Engineer: The target is acyl carrier protein from Campylobacterales.

Target sequence: MTRLEFDKKIKELDLTRKTFAEIANVSYSGISTNWKDDKEIPSWVEPFLYYYEKSKTFDTFLSAIEKYKDKD

Starting binder: RNRPLSPELRAFILRQAEENATQFLALVPIAAKEGGDDPSEAAVKRFAARILRRILRVLGEERGAEEEIAARVEEILRRLRAQ

Predicted starting complex, target first:
Amino acid sequence: MTRLEFDKKIKELDLTRKTFAEIANVSYSGISTNWKDDKEIPSWVEPFLYYYEKSKTFDTFLSAIEKYKDKD
Amino acid sequence: RNRPLSPELRAFILRQAEENATQFLALVPIAAKEGGDDPSEAAVKRFAARILRRILRVLGEERGAEEEIAARVEEILRRLRAQ
Repeated sequence: MTRLEFDKKIKELDLTRKTFAEIANVSYSGISTNWKDDKEIPSWVEPFLYYYEKSKTFDTFLSAIEKYKDKD
Repeated sequence: RNRPLSPELRAFILRQAEENATQFLALVPIAAKEGGDDPSEAAVKRFAARILRRILRVLGEERGAEEEIAARVEEILRRLRAQ
């Protein structure tokens, strides 16, 4: 995953570098300093963002179930 | 009264929650091998726990479940690390 791809993906998920750093518990300054080219982004980052996206979709589904359960 | 979920739907959401939690937890060995900023393990455990807690809330069973959630997270990690 390149630096450009990372920035694009977090924007699609309504994240900033700061909120991503908070969510993943990594240093914000570390992102700006250490993730400078394609080969330096840690390999766990891309699958983390993918599973984060899936968790948001799952949460939306669960919210719909909660509304259904409460209405009946 | 709240309508109970069908057994099939209950089983489905429990399975999906466990799968999603396991996917996050599988990142722990990858992050540990790469070093760098600590602790992505803590964040990953927190996401896994949140997923499991969310399901228990949907089922009306969240109350008093924190020890069970933590134990499940550690059990999943133990199995992943045994690979």

All structures, and all verdicts on whether an edit helps, harms or maintains binding, are computed rather than measured.

The first step changes binder asparagine 2 to serine and phenylalanine 12 to leucine. What happens?

Analyst: The modelled interaction stays about the same, so the starting binder remains the template. Ser2 only grazes target Lys69. In the first helix, Leu12 loses the ring's contact with target Phe61, which appears dispensable.

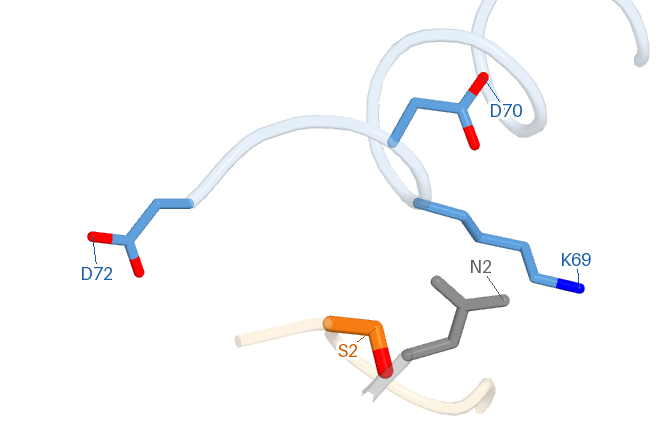
Asparagine 2 to serine near target Lys69, Asp70 and Asp72, with the old side chain gray, the new orange and target residues blue. These views use one predicted model apiece and draw its polar contacts as dashes; only those that persist from model to model count as bonds in the text.

Engineer: What about glutamine 23 to phenylalanine with alanine 31 to phenylalanine?

Analyst: The modelled interaction gets far weaker, and both are dropped. In the template's first helix, Gln23 rests on target Tyr51 and Ala31 on target Trp44. Large rings might crowd these sites, but the variant has no reliable structure to confirm that.

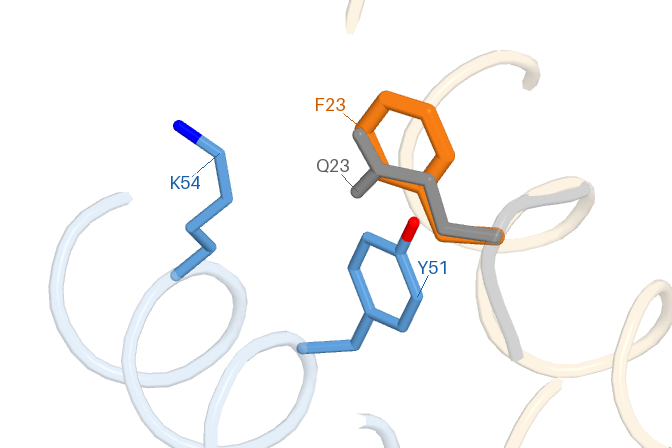
Glutamine 23 to phenylalanine, with target Tyr51 and Lys54.

Engineer: And isoleucine 13 to valine with phenylalanine 24 to leucine?

Analyst: That weakens the modelled interaction, so the template stays. Its Ile13 only brushes the target, while Phe24 sits against target Phe48, Tyr51 and Tyr52. Leucine may fill that aromatic patch less well, though the variant's placement is uncertain and either edit could matter.

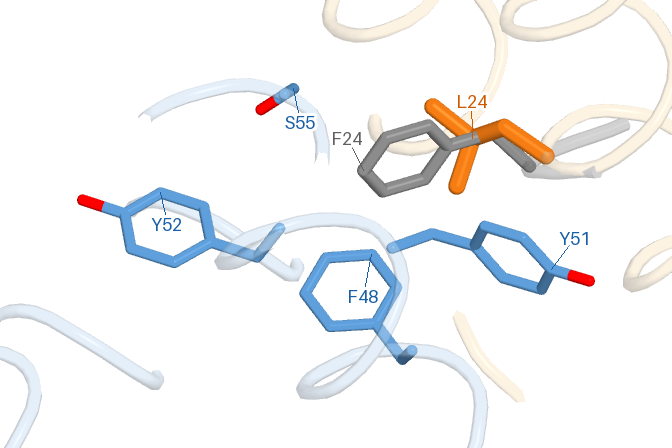
Phenylalanine 24 to leucine, with target Phe48, Tyr51, Tyr52 and Ser55.

Engineer: What does arginine 57 to tyrosine do in the second helix?

Analyst: It leaves the modelled interaction essentially unchanged and is not kept. Tyr57 lies against target Glu66, which arginine only skims, and binder Ile13 meets target Ile65, without evident benefit.

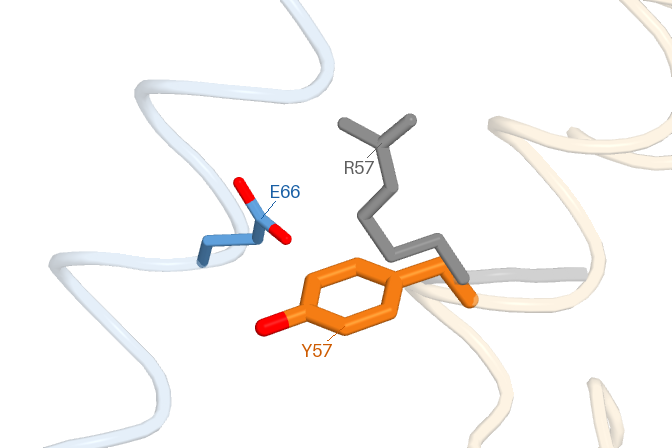
Arginine 57 to tyrosine, beside target Glu66.

Engineer: In the same helix, how does phenylalanine 47 to methionine fare?

Analyst: The modelled interaction gets stronger, and Met47 enters the template. The ring contacts target Ile23, Phe48 and Tyr52; methionine keeps only the aromatic partners. Binder Asp37 leaves target Val26, but binder Asn20 gains a hydrogen bond to target Tyr51's backbone. A flexible hydrophobic chain may let the helices settle more comfortably.

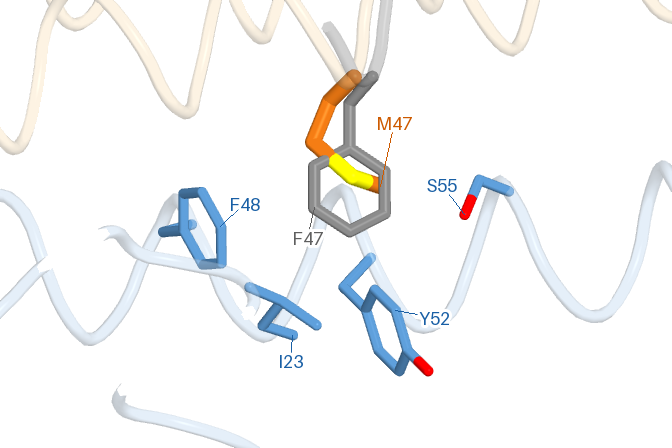
Phenylalanine 47 to methionine, with target Ile23, Phe48, Tyr52 and Ser55.

Engineer: The next step is alanine 42 to isoleucine with arginine 50 to lysine.

Analyst: The modelled interaction holds steady, and neither is adopted. Binder position 42 has no lasting contact either way, and Lys50 gives up only a glancing touch on target Tyr52.

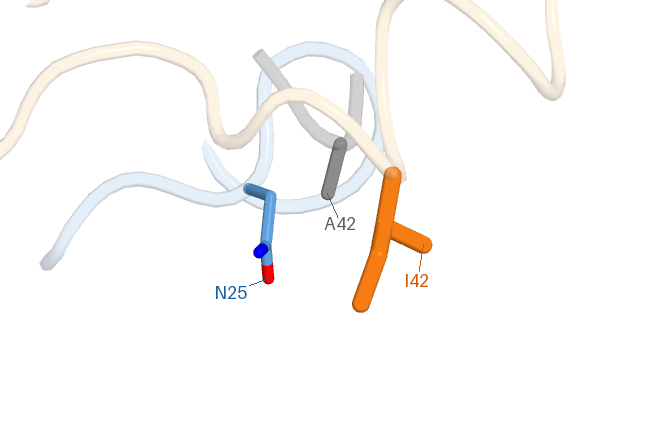
Alanine 42 to isoleucine, with target Asn25.

Engineer: What follows from glutamine 16 to leucine and alanine 17 to glutamate?

Analyst: A far weaker modelled interaction, so the template stands. Both original residues, in the first helix, lean on target Phe58. Leu16 still does, but Glu17 hardly makes contact. Placing a charge beside that hydrophobic ring is a plausible cost, though the edits are not separated.

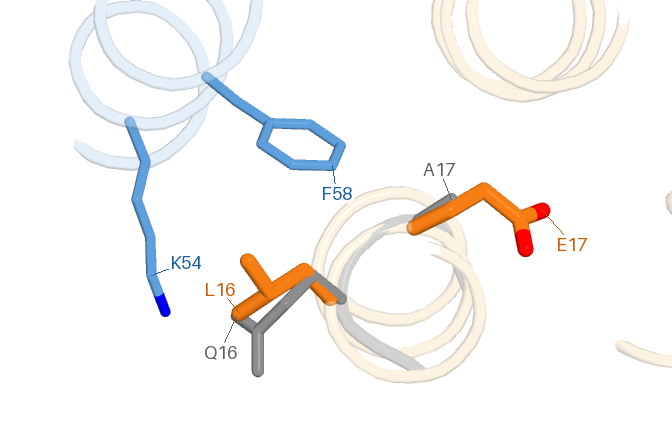
Glutamine 16 to leucine and alanine 17 to glutamate, with target Lys54 and Phe58.

Engineer: And arginine 1 to serine with alanine 43 to histidine?

Analyst: The modelled interaction becomes far stronger, and both join the template. Binder position 1 has no stable contact before or after. In the second helix, Ala43 meets only target Ala24, whereas His43 also reaches target Asn25 and hydrogen-bonds to target Ile23's backbone. Binder Asp38 gains target Val26 and Trp44, while Met47 loses target Tyr52. Histidine's longer, polar side chain offers the likelier explanation, though it is not isolated.

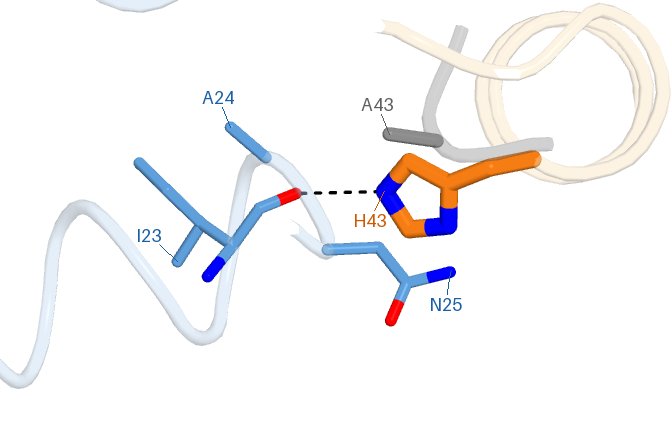
Alanine 43 to histidine, with target Ile23, Ala24 and Asn25.

Engineer: What about leucine 5 to tyrosine, in the opening loop?

Analyst: There is no real change in the modelled interaction, so leucine stays. Either side chain covers target Ile65 and Lys69. With tyrosine, binder Ile13 leaves target Leu62, and Val58 loses its backbone hydrogen bond to target Lys69, apparently at little cost.

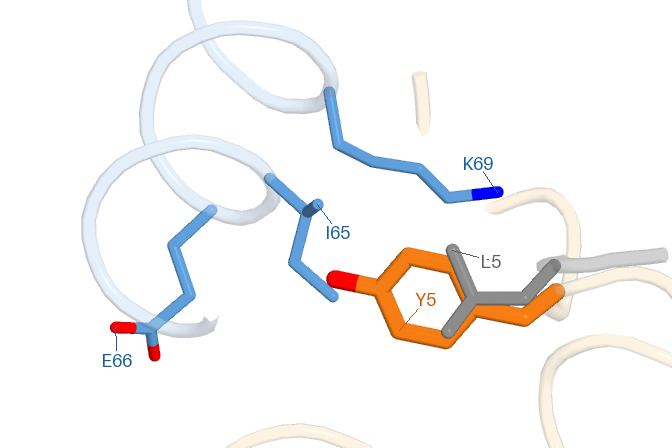
Leucine 5 to tyrosine, with target Ile65, Glu66 and Lys69.

Engineer: This step pairs loop edits: asparagine 2 to arginine and aspartate 38 to alanine.

Analyst: The modelled interaction is about as strong as before, and the template is retained. Arg2 has less contact with target Lys69. Ala38 still touches target Trp44 but loses a backbone hydrogen bond to it, along with contact with target Val26. Binder Glu34 now meets that tryptophan and binder Asp37's backbone bonds to it, perhaps compensating.

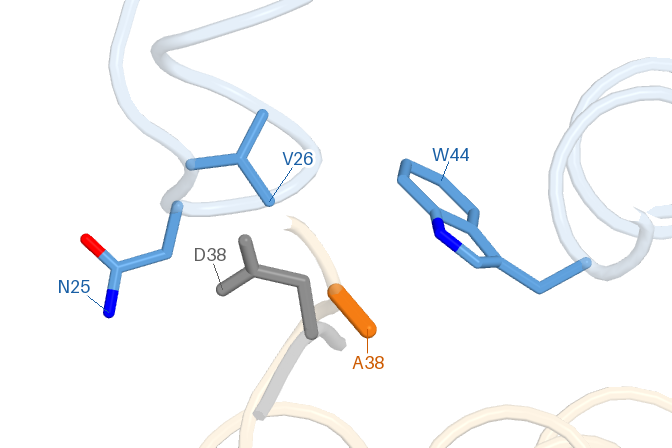
Aspartate 38 to alanine, with target Asn25, Val26 and Trp44.

Engineer: How about phenylalanine 24 to histidine with valine 58 to leucine?

Analyst: The modelled interaction weakens, so both are discarded. His24 keeps target Tyr51 but loses Phe48, Tyr52 and Ser55, suggesting that a smaller, polar ring suits this patch poorly. Leu58 trades target Leu62 for Ile65 and may share the blame. Hydrogen bonds from binder Asn20 to target Tyr51 and binder Arg54 to target Ser63 also disappear.

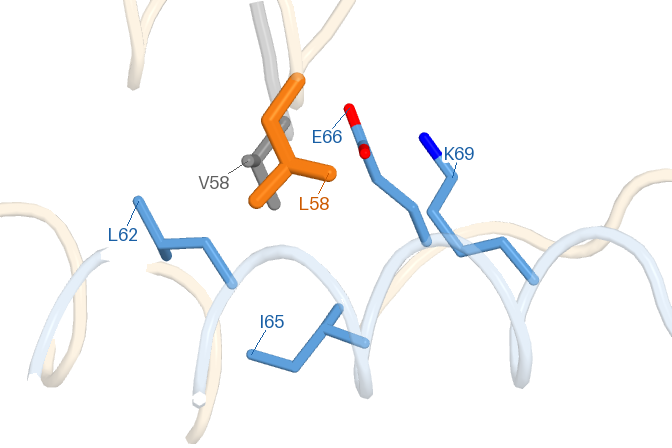
Valine 58 to leucine, with target Leu62, Ile65, Glu66 and Lys69.

Engineer: And aspartate 38 to phenylalanine with serine 40 to tyrosine?

Analyst: Together they weaken the modelled interaction and are left out. Phe38 touches target Trp44 but loses the backbone hydrogen bond and the contact with target Val26. Tyr40, like serine, merely skims target Asn25. The binder's connecting loop seems to gain bulk without extra grip.

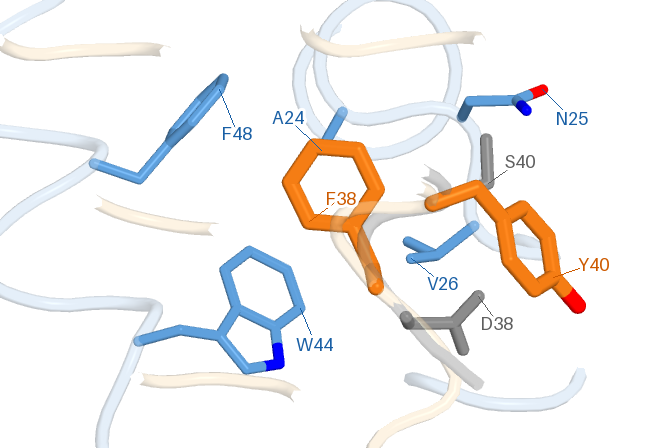
Aspartate 38 to phenylalanine and serine 40 to tyrosine, with target Asn25, Val26 and Trp44.

Engineer: What comes of glutamine 23 to tyrosine with histidine 43 to alanine?

Analyst: The modelled interaction is much weaker, and neither carries forward. Tyr23 retains target Tyr51. Ala43 still touches target Ala24 and Asn25, but its methyl group cannot hydrogen-bond to target Ile23. That supports a role for histidine, although binder Asn20 also loses target Tyr51 and Ser55, and the tyrosine could contribute.

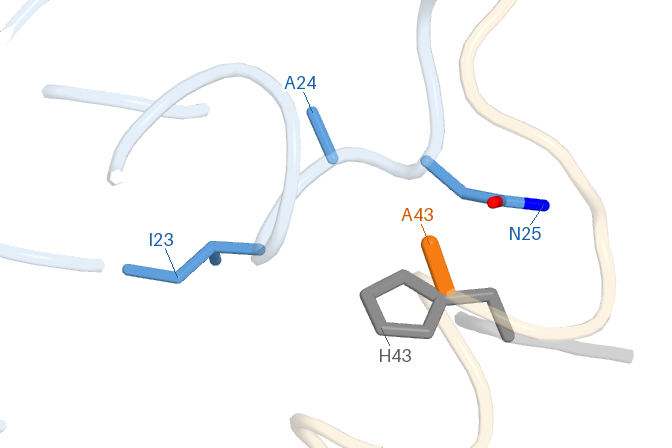
Histidine 43 to alanine, with target Ile23, Ala24 and Asn25.

Engineer: Next come asparagine 20 to glutamine and methionine 47 to phenylalanine.

Analyst: The modelled interaction gets weaker, leaving the template as it is. The longer Gln20 moves onto target Phe58, giving up target Ser55 and the bond to Tyr51's backbone. Binder Ala17 and Ile13 lose target Phe58 and Leu62, respectively. Phe47 touches more target residues than methionine, adding Ile23 and Tyr52, yet the earlier direct comparison favors methionine.

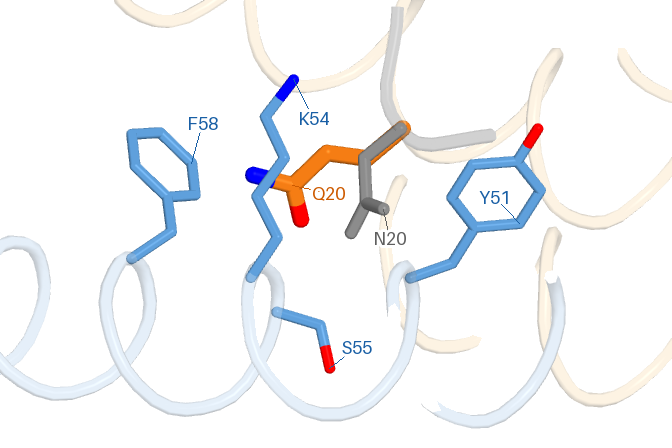
Asparagine 20 to glutamine, with target Tyr51, Lys54, Ser55 and Phe58.

Engineer: What about aspartate 38 to alanine with valine 44 to leucine?

Analyst: This step strengthens the modelled interaction, and both enter the template. In the second helix, Leu44 reaches target Phe48, whereas valine has no steady partner. Ala38 again keeps only its packing against target Trp44, which binder Glu34 and Asp37 now engage; Asp37 also hydrogen-bonds to target Asn34. Since Ala38 is neutral in its earlier pairing, leucine's longer hydrophobic reach may explain the gain, but it never appears alone.

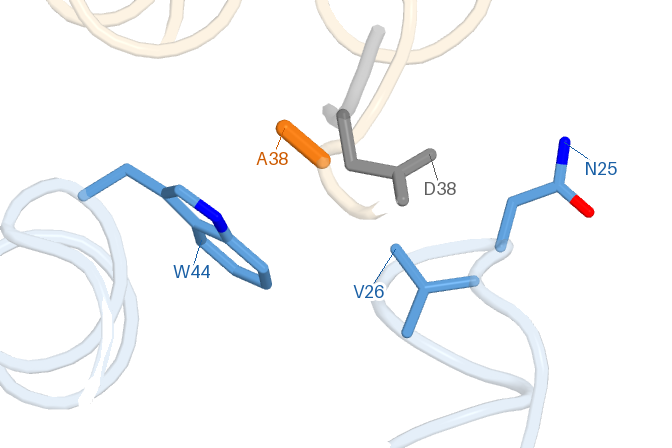
Aspartate 38 to alanine, near target Asn25, Val26 and Trp44.

Engineer: And glycine 36 to aspartate with isoleucine 55 to alanine?

Analyst: The modelled interaction barely shifts, so neither is kept. Binder loop position 36 stays without a steady partner, while Ala55 surrenders most contact with target Phe58 and Leu62. Other contacts rearrange, including loss of binder Asn20's hydrogen bond, and do not clearly explain the tolerance.

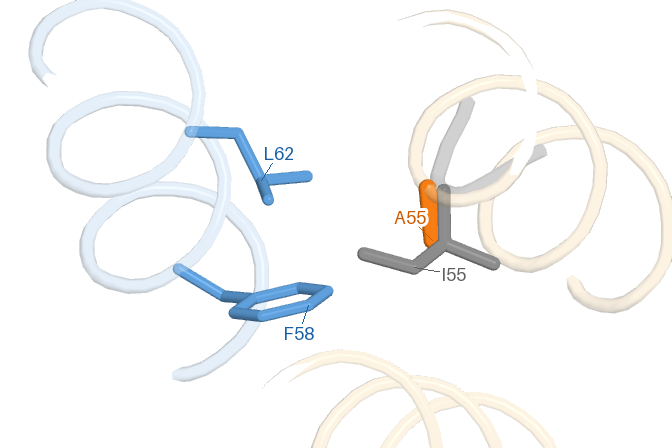
Isoleucine 55 to alanine, with target Phe58 and Leu62.

Engineer: Which design comes out best overall?

Analyst: The template carrying Ser1, Ala38, His43, Leu44 and Met47. Its modelled interaction is far stronger than the starting binder's, and its interface is confidently predicted.

Final sequence: SNRPLSPELRAFILRQAEENATQFLALVPIAAKEGGDAPSEAHLKRMAARILRRILRVLGEERGAEEEIAARVEEILRRLRAQ

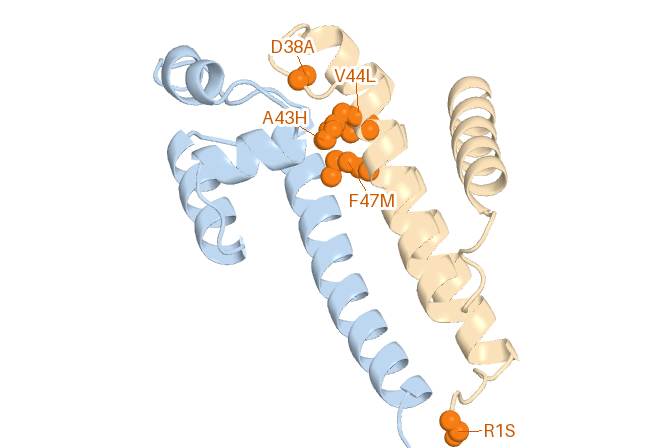
The whole final complex, with the target pale blue, the binder pale orange and side chains that differ from the start as orange spheres.

Engineer: What does this target want from a binder?

Analyst: The predictions favor hydrophobic cover for target Phe48, Tyr51 and Tyr52, supplied collectively by the binder's aromatic Phe24, aliphatic Leu27 and Leu44, and flexible Met47. They also favor polar side chains that fit against the target's backbone: binder His43 at target Ile23, and binder Asn20 at target Tyr51.

Around that core, binder Ile13, Gln16 and small Ala17 meet target Phe58, while binder Ile30, Glu34 and the connecting loop surround target Trp44. The binder's positive Arg54 pairs with target Asp59 and Glu66, though no edit tests its importance.

With the caution that the evidence comes from paired edits, the predictions disfavor a negative charge at binder position 17, a longer amide at 20, leucine or histidine at 24, alanine at 43, and bulky rings at 23 and 31 or at 38 and 40.